User: How does a nanobody grip a site where greasy helical side chains sit among arginines and acidic loops? The target is an HTH hxlR-type domain-containing protein from Nocardioides.

Target: MLLPSDPGRGVFHSRWDIEIIALGLMGECRFGDFQRRLGISRKVLSERLRQLVAEDFFERRLYQARPPRYEYRLTPKGKALRVAIAAMAAWVREWRPGLEDSWLIEPHE

Starting nanobody: QVQLQESGGGLVQAGGSLRLSCAASGNSISRVPTGWYRQAPGKEREFVAAITGGSSTFYADSVKGRFTISRDNAKNTVYLQMNSLKPEDTAVYYCASDYGLYWGQGTQVTVSS

Predicted complex (target, then binder):
């Protein structure tokens, strides 16, 4: 089950999970950059990232010690989704022309 | 299936400029995200810049304002214009496409002080 109605019974709990992973594959790793690209509230993004870290798609890493600042890096498990994401993007490019980049990459501002 | 070939690396003095090219063959990259990564000796590979099919661009904080990514669809090529180069930019630069499914062989950039 990719998008179950019952939390914890599926791989993904929200459309944002796939988009966050795709942005991570593109190189985004900072909370503010994810938020700006997705155009979602801080509360929603925080909840999604917490869940993705808990499920080992991302890890939270210290990148600056003073002051302490953290980033989110894809794990090997998260990076392994590149094949599925690239396949979905290829399908969108063929069957939904004009949509192919906006659902994965364009910010909602 | 796509093959990626980087070129344009070399030795340059600090403050100088280089333009890297990533030429794609096999399939068009005009609608596929393509980007640049770099790896210095003893360090993890790090993201530098990327461009999407919709022409949205992404940059690492360390290169914002100095590097510019662009694409020429007619040549099936992605470019990285690197200005105001610093010794810290010394690395092997890799082109990657389609969310990291395809990688080039890398081109060495060395910035001398």
């Amino acid at each position: 089950m990719l998008l179950p109605s019952d939390p914890g019974r599926g791989v993904f709990h929200s459309r944002w999970d796939i988009e966050i992973i795709a942005l991570g594959l593109m190189g985004e790793c900072r909370f503010g950059d994810f938020q700006r690209r997705l155009g979602i509230s801080r509360k929603v993004l925080s909840e999604r990232l917490r869940q993705l870290v808990a499920e080992d798609f991302f890890e939270r890493r210290l990148y600056q010690a003073r002051p302490p600042r953290y980033e989110y890096r894809l794990t090997p498990k998260g990076k392994a989704l590149r094949v599925a994401i690239a396949a979905m993007a290829a399908w969108v490019r063929e069957w939904r022309p004009g949509l192919e980049d906006s659902w994965l990459i364009e910010p909602h501002e | 299936q796509v093959q990626l070939q980087e070129s344009g690396g070399g030795l340059v003095q600090a403050g100088g400029s280089l333009r890297l090219s990533c030429a794609a063959s096999g399939n068009s990259i005009s609608r596929v995200p393509t980007g640049w990564y770099r790896q210095a000796p003893g360090k993890e590979r790090e993201f530098v810049a990327a461009i999407t099919g919709g022409s949205s661009t992404f940059y690492a904080d360390s290169v914002k304002g100095r590097f510019t990514i662009s694409r020429d669809n007619a040549k099936n090529t992605v470019y990285l214009q690197m200005n105001s180069l610093k010794p810290e930019d010394t690395a092997v630069y890799y082109c990657a496409s389609d969310y990291g499914l395809y990688w080039g062989q890398g081109t060495q950039v060395t910035v001398s002080s």

Model: It has to cover the nonpolar surface while giving nearby charges suitable partners. At the start, binder P33, F47, F58 and Y99 surround target M26, while binder R31, E44 and D61 pair with target E100, R61 and R30. Numbering is sequential along each chain, not an antibody scheme. None of these binders has been made or tested, so all structures and binding effects are predictions.

User: What does A50F in CDR2 do?

Model: It is predicted to improve binding. Alanine only grazes target M26, whereas phenylalanine rests against M26 and E28, probably filling spare room. Framework Y37 also shifts its hydrogen bond from the target's L25 backbone to that of M26. This becomes the parent, the design that further swaps build on.

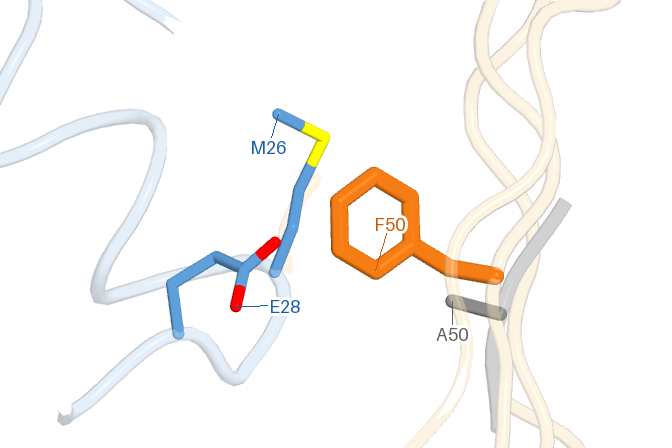
A50F beside target M26 and E28, with the old side chain gray, the new one orange and target residues blue. The close-ups each come from a single predicted structure, whose polar contacts are dashed; only those that persist from model to model count as bonds in the text.

User: And R31K/F50K/Y99F/G100S?

Model: Predicted affinity falls sharply, and no reliable bound structure emerges. In the parent, CDR1's R31 pairs with target E100, and F50 and CDR3's Y99 cover target M26. Lysine at 50 may suit that greasy neighbor poorly, but the four swaps cannot be separated. The parent stays.

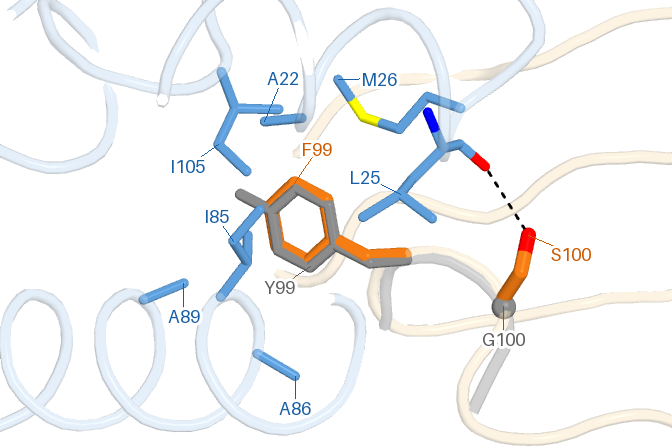
Y99F and G100S with target A22, L25, M26, I85 and A86.

User: What about R31K/P33V/Y99K/L101V?

Model: The set is predicted to impair binding severely, leaving the placement uncertain. Binder P33, Y99 and L101 all make nonpolar contacts in the parent, L101 with target V83 and A86 among others. Putting a charge where Y99 meets target L25 and I85 could be costly, though that swap is not isolated.

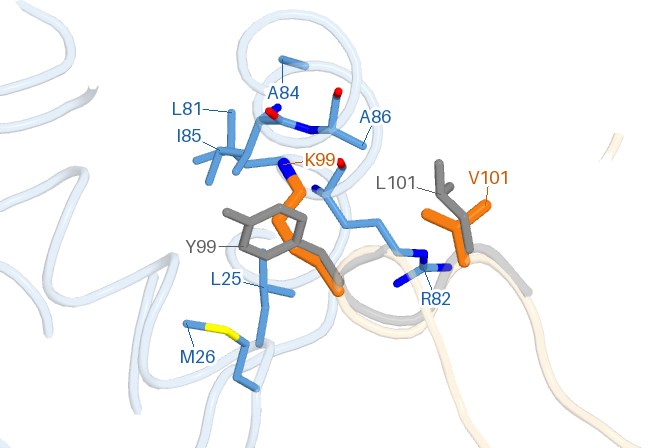
Y99K and L101V laid onto the parent's pose, near target L25, M26, R82, I85 and A86.

User: What does Y99L do alone?

Model: Predicted affinity drops steeply, with no dependable docking. Tyrosine spans target L25, M26, I85 and A86. Leucine is hydrophobic too, so the patch seems to need the reach or flat face of a ring.

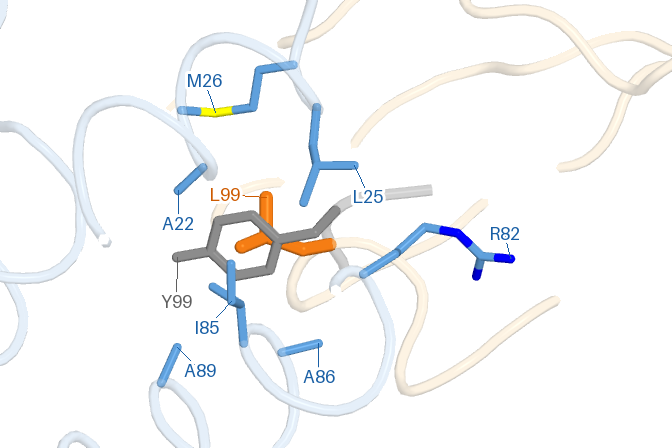
Y99L among target L25, M26, I85 and A86.

User: How does V32Y/G54R/D98Q/L101V fare?

Model: It is predicted to impair binding greatly, and the complex is unsettled. In the parent, binder V32 leans on target R93, D98 brushes it, and G54 bonds through its backbone to target D101. With L101 also shortened, no single cause stands out. The A50F design remains the parent.

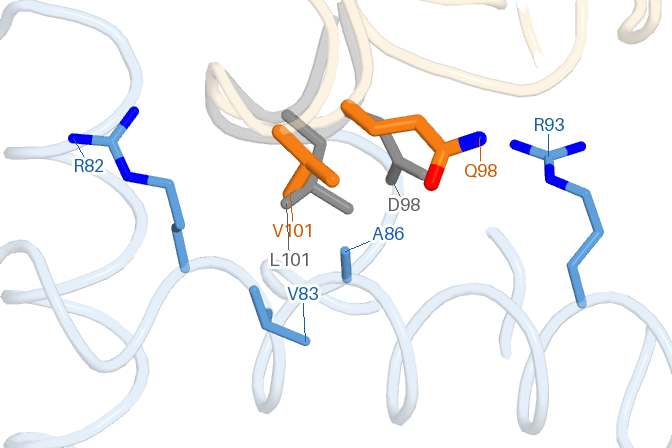
L101V and D98Q near target R82, V83, A86 and R93.

User: And T34V/G54K/F58M/Y99F?

Model: Predicted affinity rises. F99 keeps tyrosine's contacts, adds target A22 and I105, and makes a backbone hydrogen bond to target R82. Shedding the hydroxyl plausibly suits this nonpolar pocket.

In CDR2, position 54 trades its backbone bond to target D101 for one to E106, and position 58 moves from target R37 to D33. In CDR1, V34 just reaches target M26. Binder P33 and T52 also gain target I105, and F50 gains target R37. The credit is shared, and all four swaps enter the new parent.

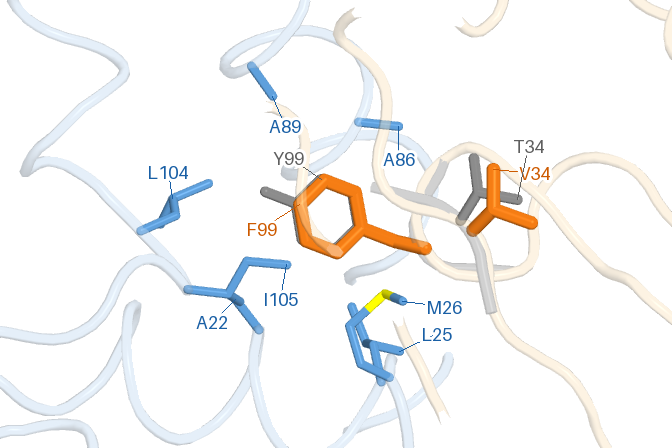
Y99F and T34V with target A22, L25, M26, A86 and I105.

User: What happens with G35R in CDR1?

Model: Predicted affinity falls a long way. Glycine hardly reaches target M26, while arginine presses against it and bonds to its backbone. However, binder P33 and Y37 lose their packing against M26, and P33 also loses target I105. The long side chain apparently crowds out its neighbors.

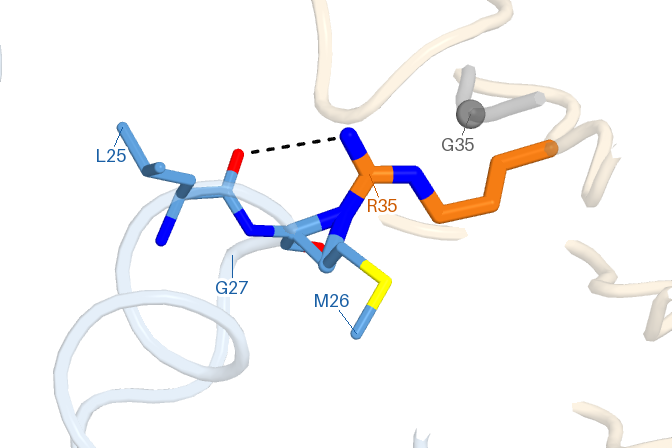
G35R beside target L25, M26 and G27.

User: And T52N in CDR2?

Model: This swap is predicted to impair binding heavily. Threonine nestles against target I105 and E106 and hydrogen-bonds to E106, whereas asparagine offers only a bond to the I105 backbone. Binder K54's backbone bond to E106 and P33's contact with I105 go too. Threonine's mix of methyl and hydroxyl probably matches this loop better.

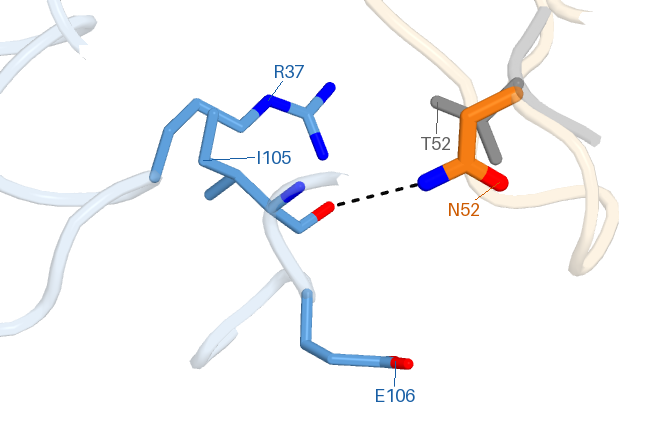
T52N with target R37, I105 and E106.

User: What about F50L?

Model: A large fall in affinity is predicted. Leucine keeps target M26 but loses target R37, and binder T52 and M58 lose their packing against target I105 and D33. The ring seems needed to span M26 and R37, perhaps bracing CDR2 as well.

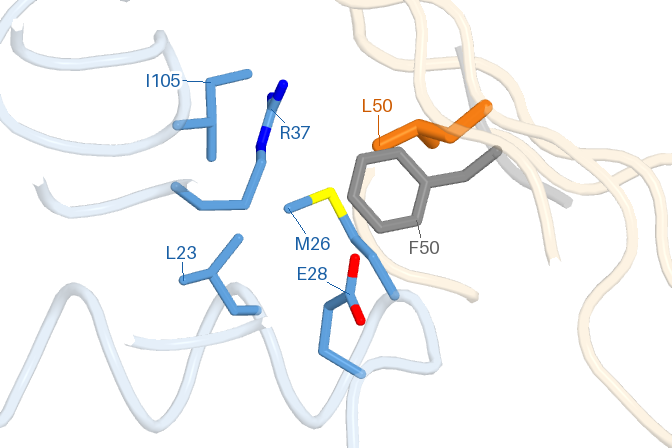
F50L among target L23, M26, E28, R37 and I105.

User: How about V32L/F50A/M58F/F99L?

Model: Predicted affinity is far below the parent's. L32 still meets target R93, and F58 spreads over target L23, M26, E28 and R37. But A50 loses target R37, L99 loses target A22, L25, I85 and I105, and binder P33 and Y37 leave M26. A ring at 58 apparently cannot make up for the combined losses.

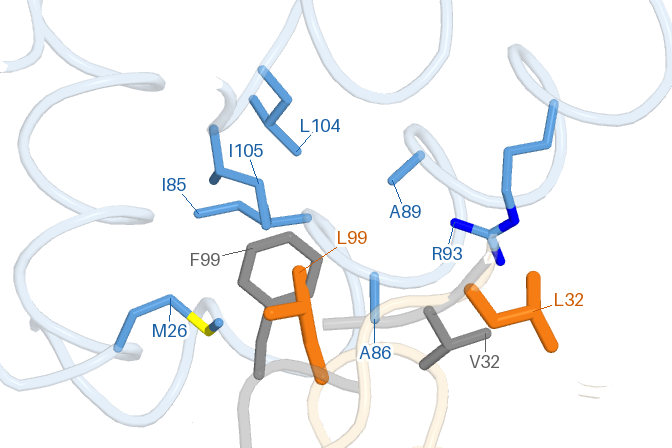
F99L and V32L with target M26, I85, A86, R93 and I105.

User: And F50A/K54D/M58F/F99L?

Model: These swaps are predicted to impair binding badly, with no trustworthy bound arrangement. The same two rings are removed, and aspartate replaces a lysine that lies against target E106. Repulsion between the acids may contribute, but this round cannot establish that.

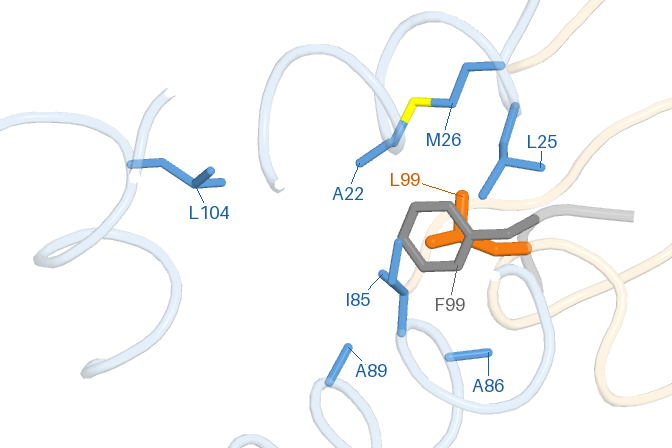
F99L with target A22, L25, M26, I85 and A86.

User: What does P33Q do in CDR1?

Model: Predicted affinity falls substantially. Proline touches target M26 and I105, while glutamine keeps only M26. Binder T52 loses its hydrogen bond to target E106, and binder residues 52 to 54 now bond to target D101. The compact proline may help hold the I105 loop in position.

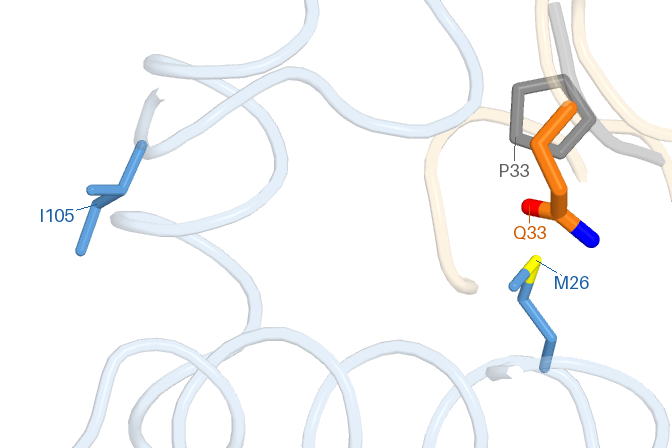
P33Q beside target M26 and I105.

User: What about F50W/G53H/T57Q/F99W?

Model: The combination is predicted to impair binding strongly. W50 adds a hydrogen bond to target E28, and W99 adds target A89 and L104. H53 replaces glycine's backbone bond to target E106 with a bond to target D101, while Q57 keeps the backbone bond to target R37. Binder D98 loses its salt bridge to target R93, and S56 its bond to R37. The extra bulk may strain the fit, but the contacts do not clearly explain so large a loss.

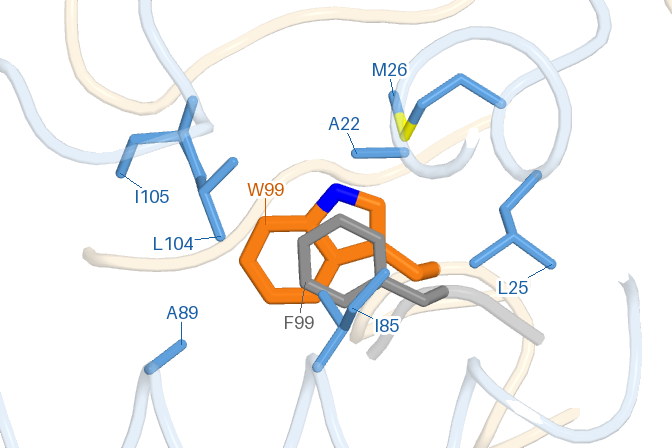
F99W among target A22, L25, M26, I85, A89, L104 and I105.

User: And G35D?

Model: Predicted affinity plunges, and the nanobody has no well-defined placement. Aspartate would put a charge beside target M26, where glycine takes almost no room. Since arginine also fares poorly here, space may matter more than the sign of the charge.

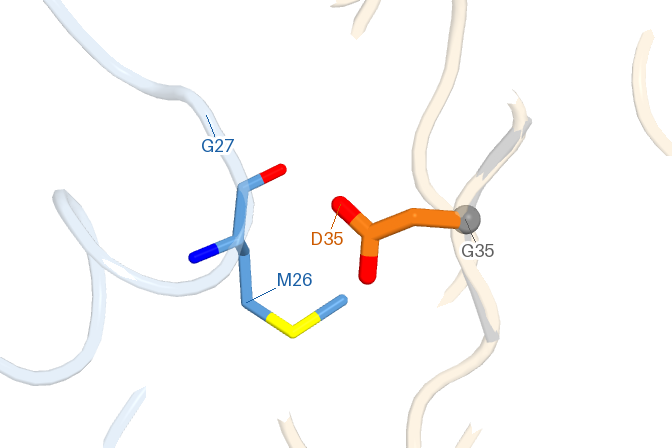
G35D laid onto the parent's pose, beside target M26 and G27.

User: How does R31H/S56W/M58K/D98E do?

Model: It is predicted to impair binding considerably. H31 gives up the salt bridge to target E100 and bonds to target D101. W56 lies against target R37 but lacks serine's hydrogen bond to it. K58 gains salt bridges to target E28 and D33, and E98 keeps the one to target R93. Meanwhile, framework E44 loses target R61, and Y37 stops packing against target M26. The new pairs seemingly fail to repay the losses, though no one swap can be blamed.

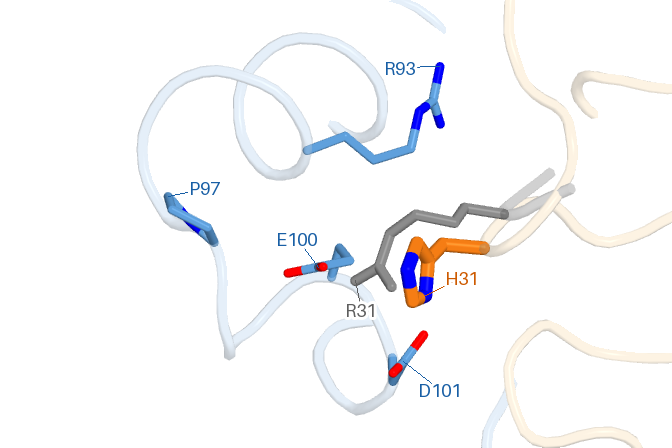
R31H near target R93, P97, E100 and D101.

User: What about G100E in CDR3?

Model: Predicted affinity falls steeply, without a credible docked structure. Glycine skims target R82, so a salt bridge might seem available. A side chain here may instead crowd the interface or distort the loop carrying F99.

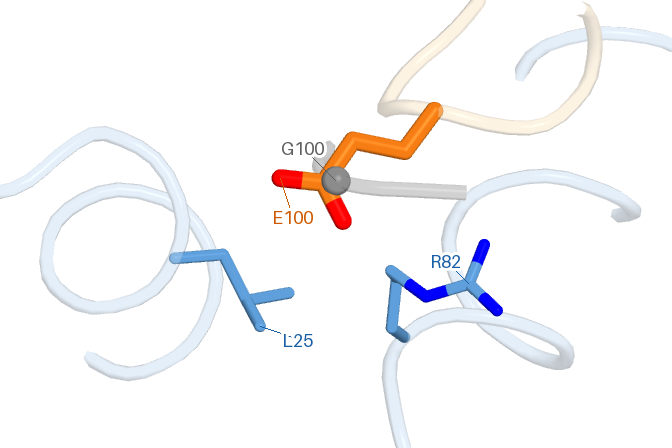
G100E near target L25 and R82.

User: And F99L by itself?

Model: It is predicted to impair binding severely, leaving the binding mode unresolved. Phenylalanine reaches target A22, L25, M26, I85, A86 and I105. Leucine now fares poorly as a lone replacement for either tyrosine or phenylalanine, which supports a preference for a ring.

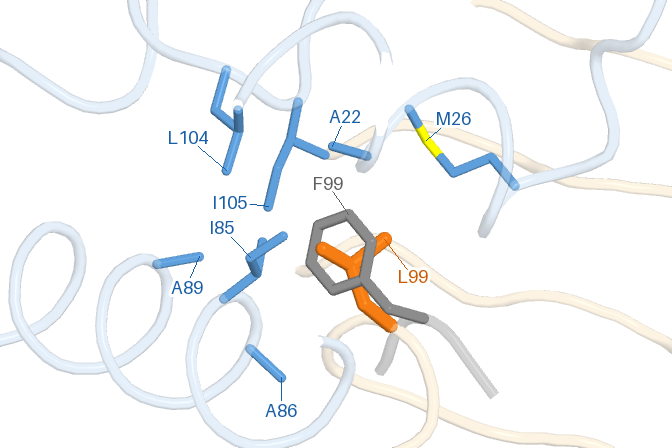
F99L among target A22, M26, I85, A86 and I105.

User: Which design comes out best?

Model: The one from round six, carrying T34V/A50F/G54K/F58M/Y99F. Its modelled interface is confident, and its predicted affinity is far above that of the start.

Final nanobody: QVQLQESGGGLVQAGGSLRLSCAASGNSISRVPVGWYRQAPGKEREFVAFITGKSSTMYADSVKGRFTISRDNAKNTVYLQMNSLKPEDTAVYYCASDFGLYWGQGTQVTVSS

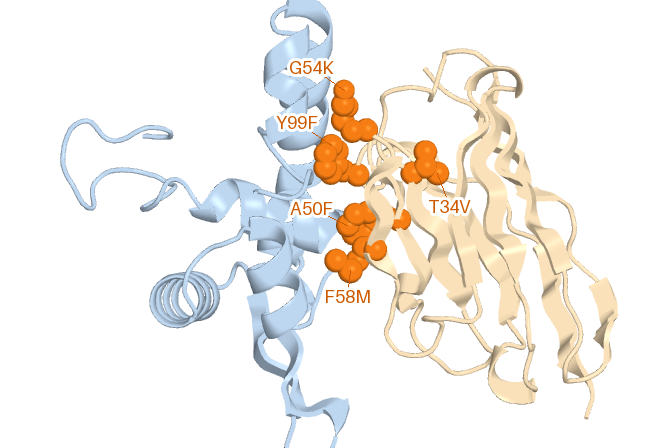
The whole final complex, with the target pale blue, the binder pale orange and side chains that differ from the start as orange spheres.

User: So what does this target want from a binder?

Model: The predictions favor a snug nonpolar cover around target M26. Phenylalanine at binder position 99 fills the pocket lined by target A22, L25, M26, I85, A86 and I105, and another at 50 spans target M26 and R37. Binder P33 and Y37 complete the cover, while T52 and the CDR2 backbone hold the target's I105 and E106.

At the rim, the best design pairs binder R31, E44, D61 and D98 with target E100, R61, R30 and R93, although no round tests these pairs singly. Likewise, V34, K54, M58 and the change from tyrosine to phenylalanine at 99 are supported only as a group.

The predictions argue against leucine at binder position 50 or 99, glutamine at 33, asparagine at 52, and the charged replacements tried for G35 and G100. They also warn against buying extra contacts with bulk or charge when the existing fit around target M26 and I105 is lost in exchange.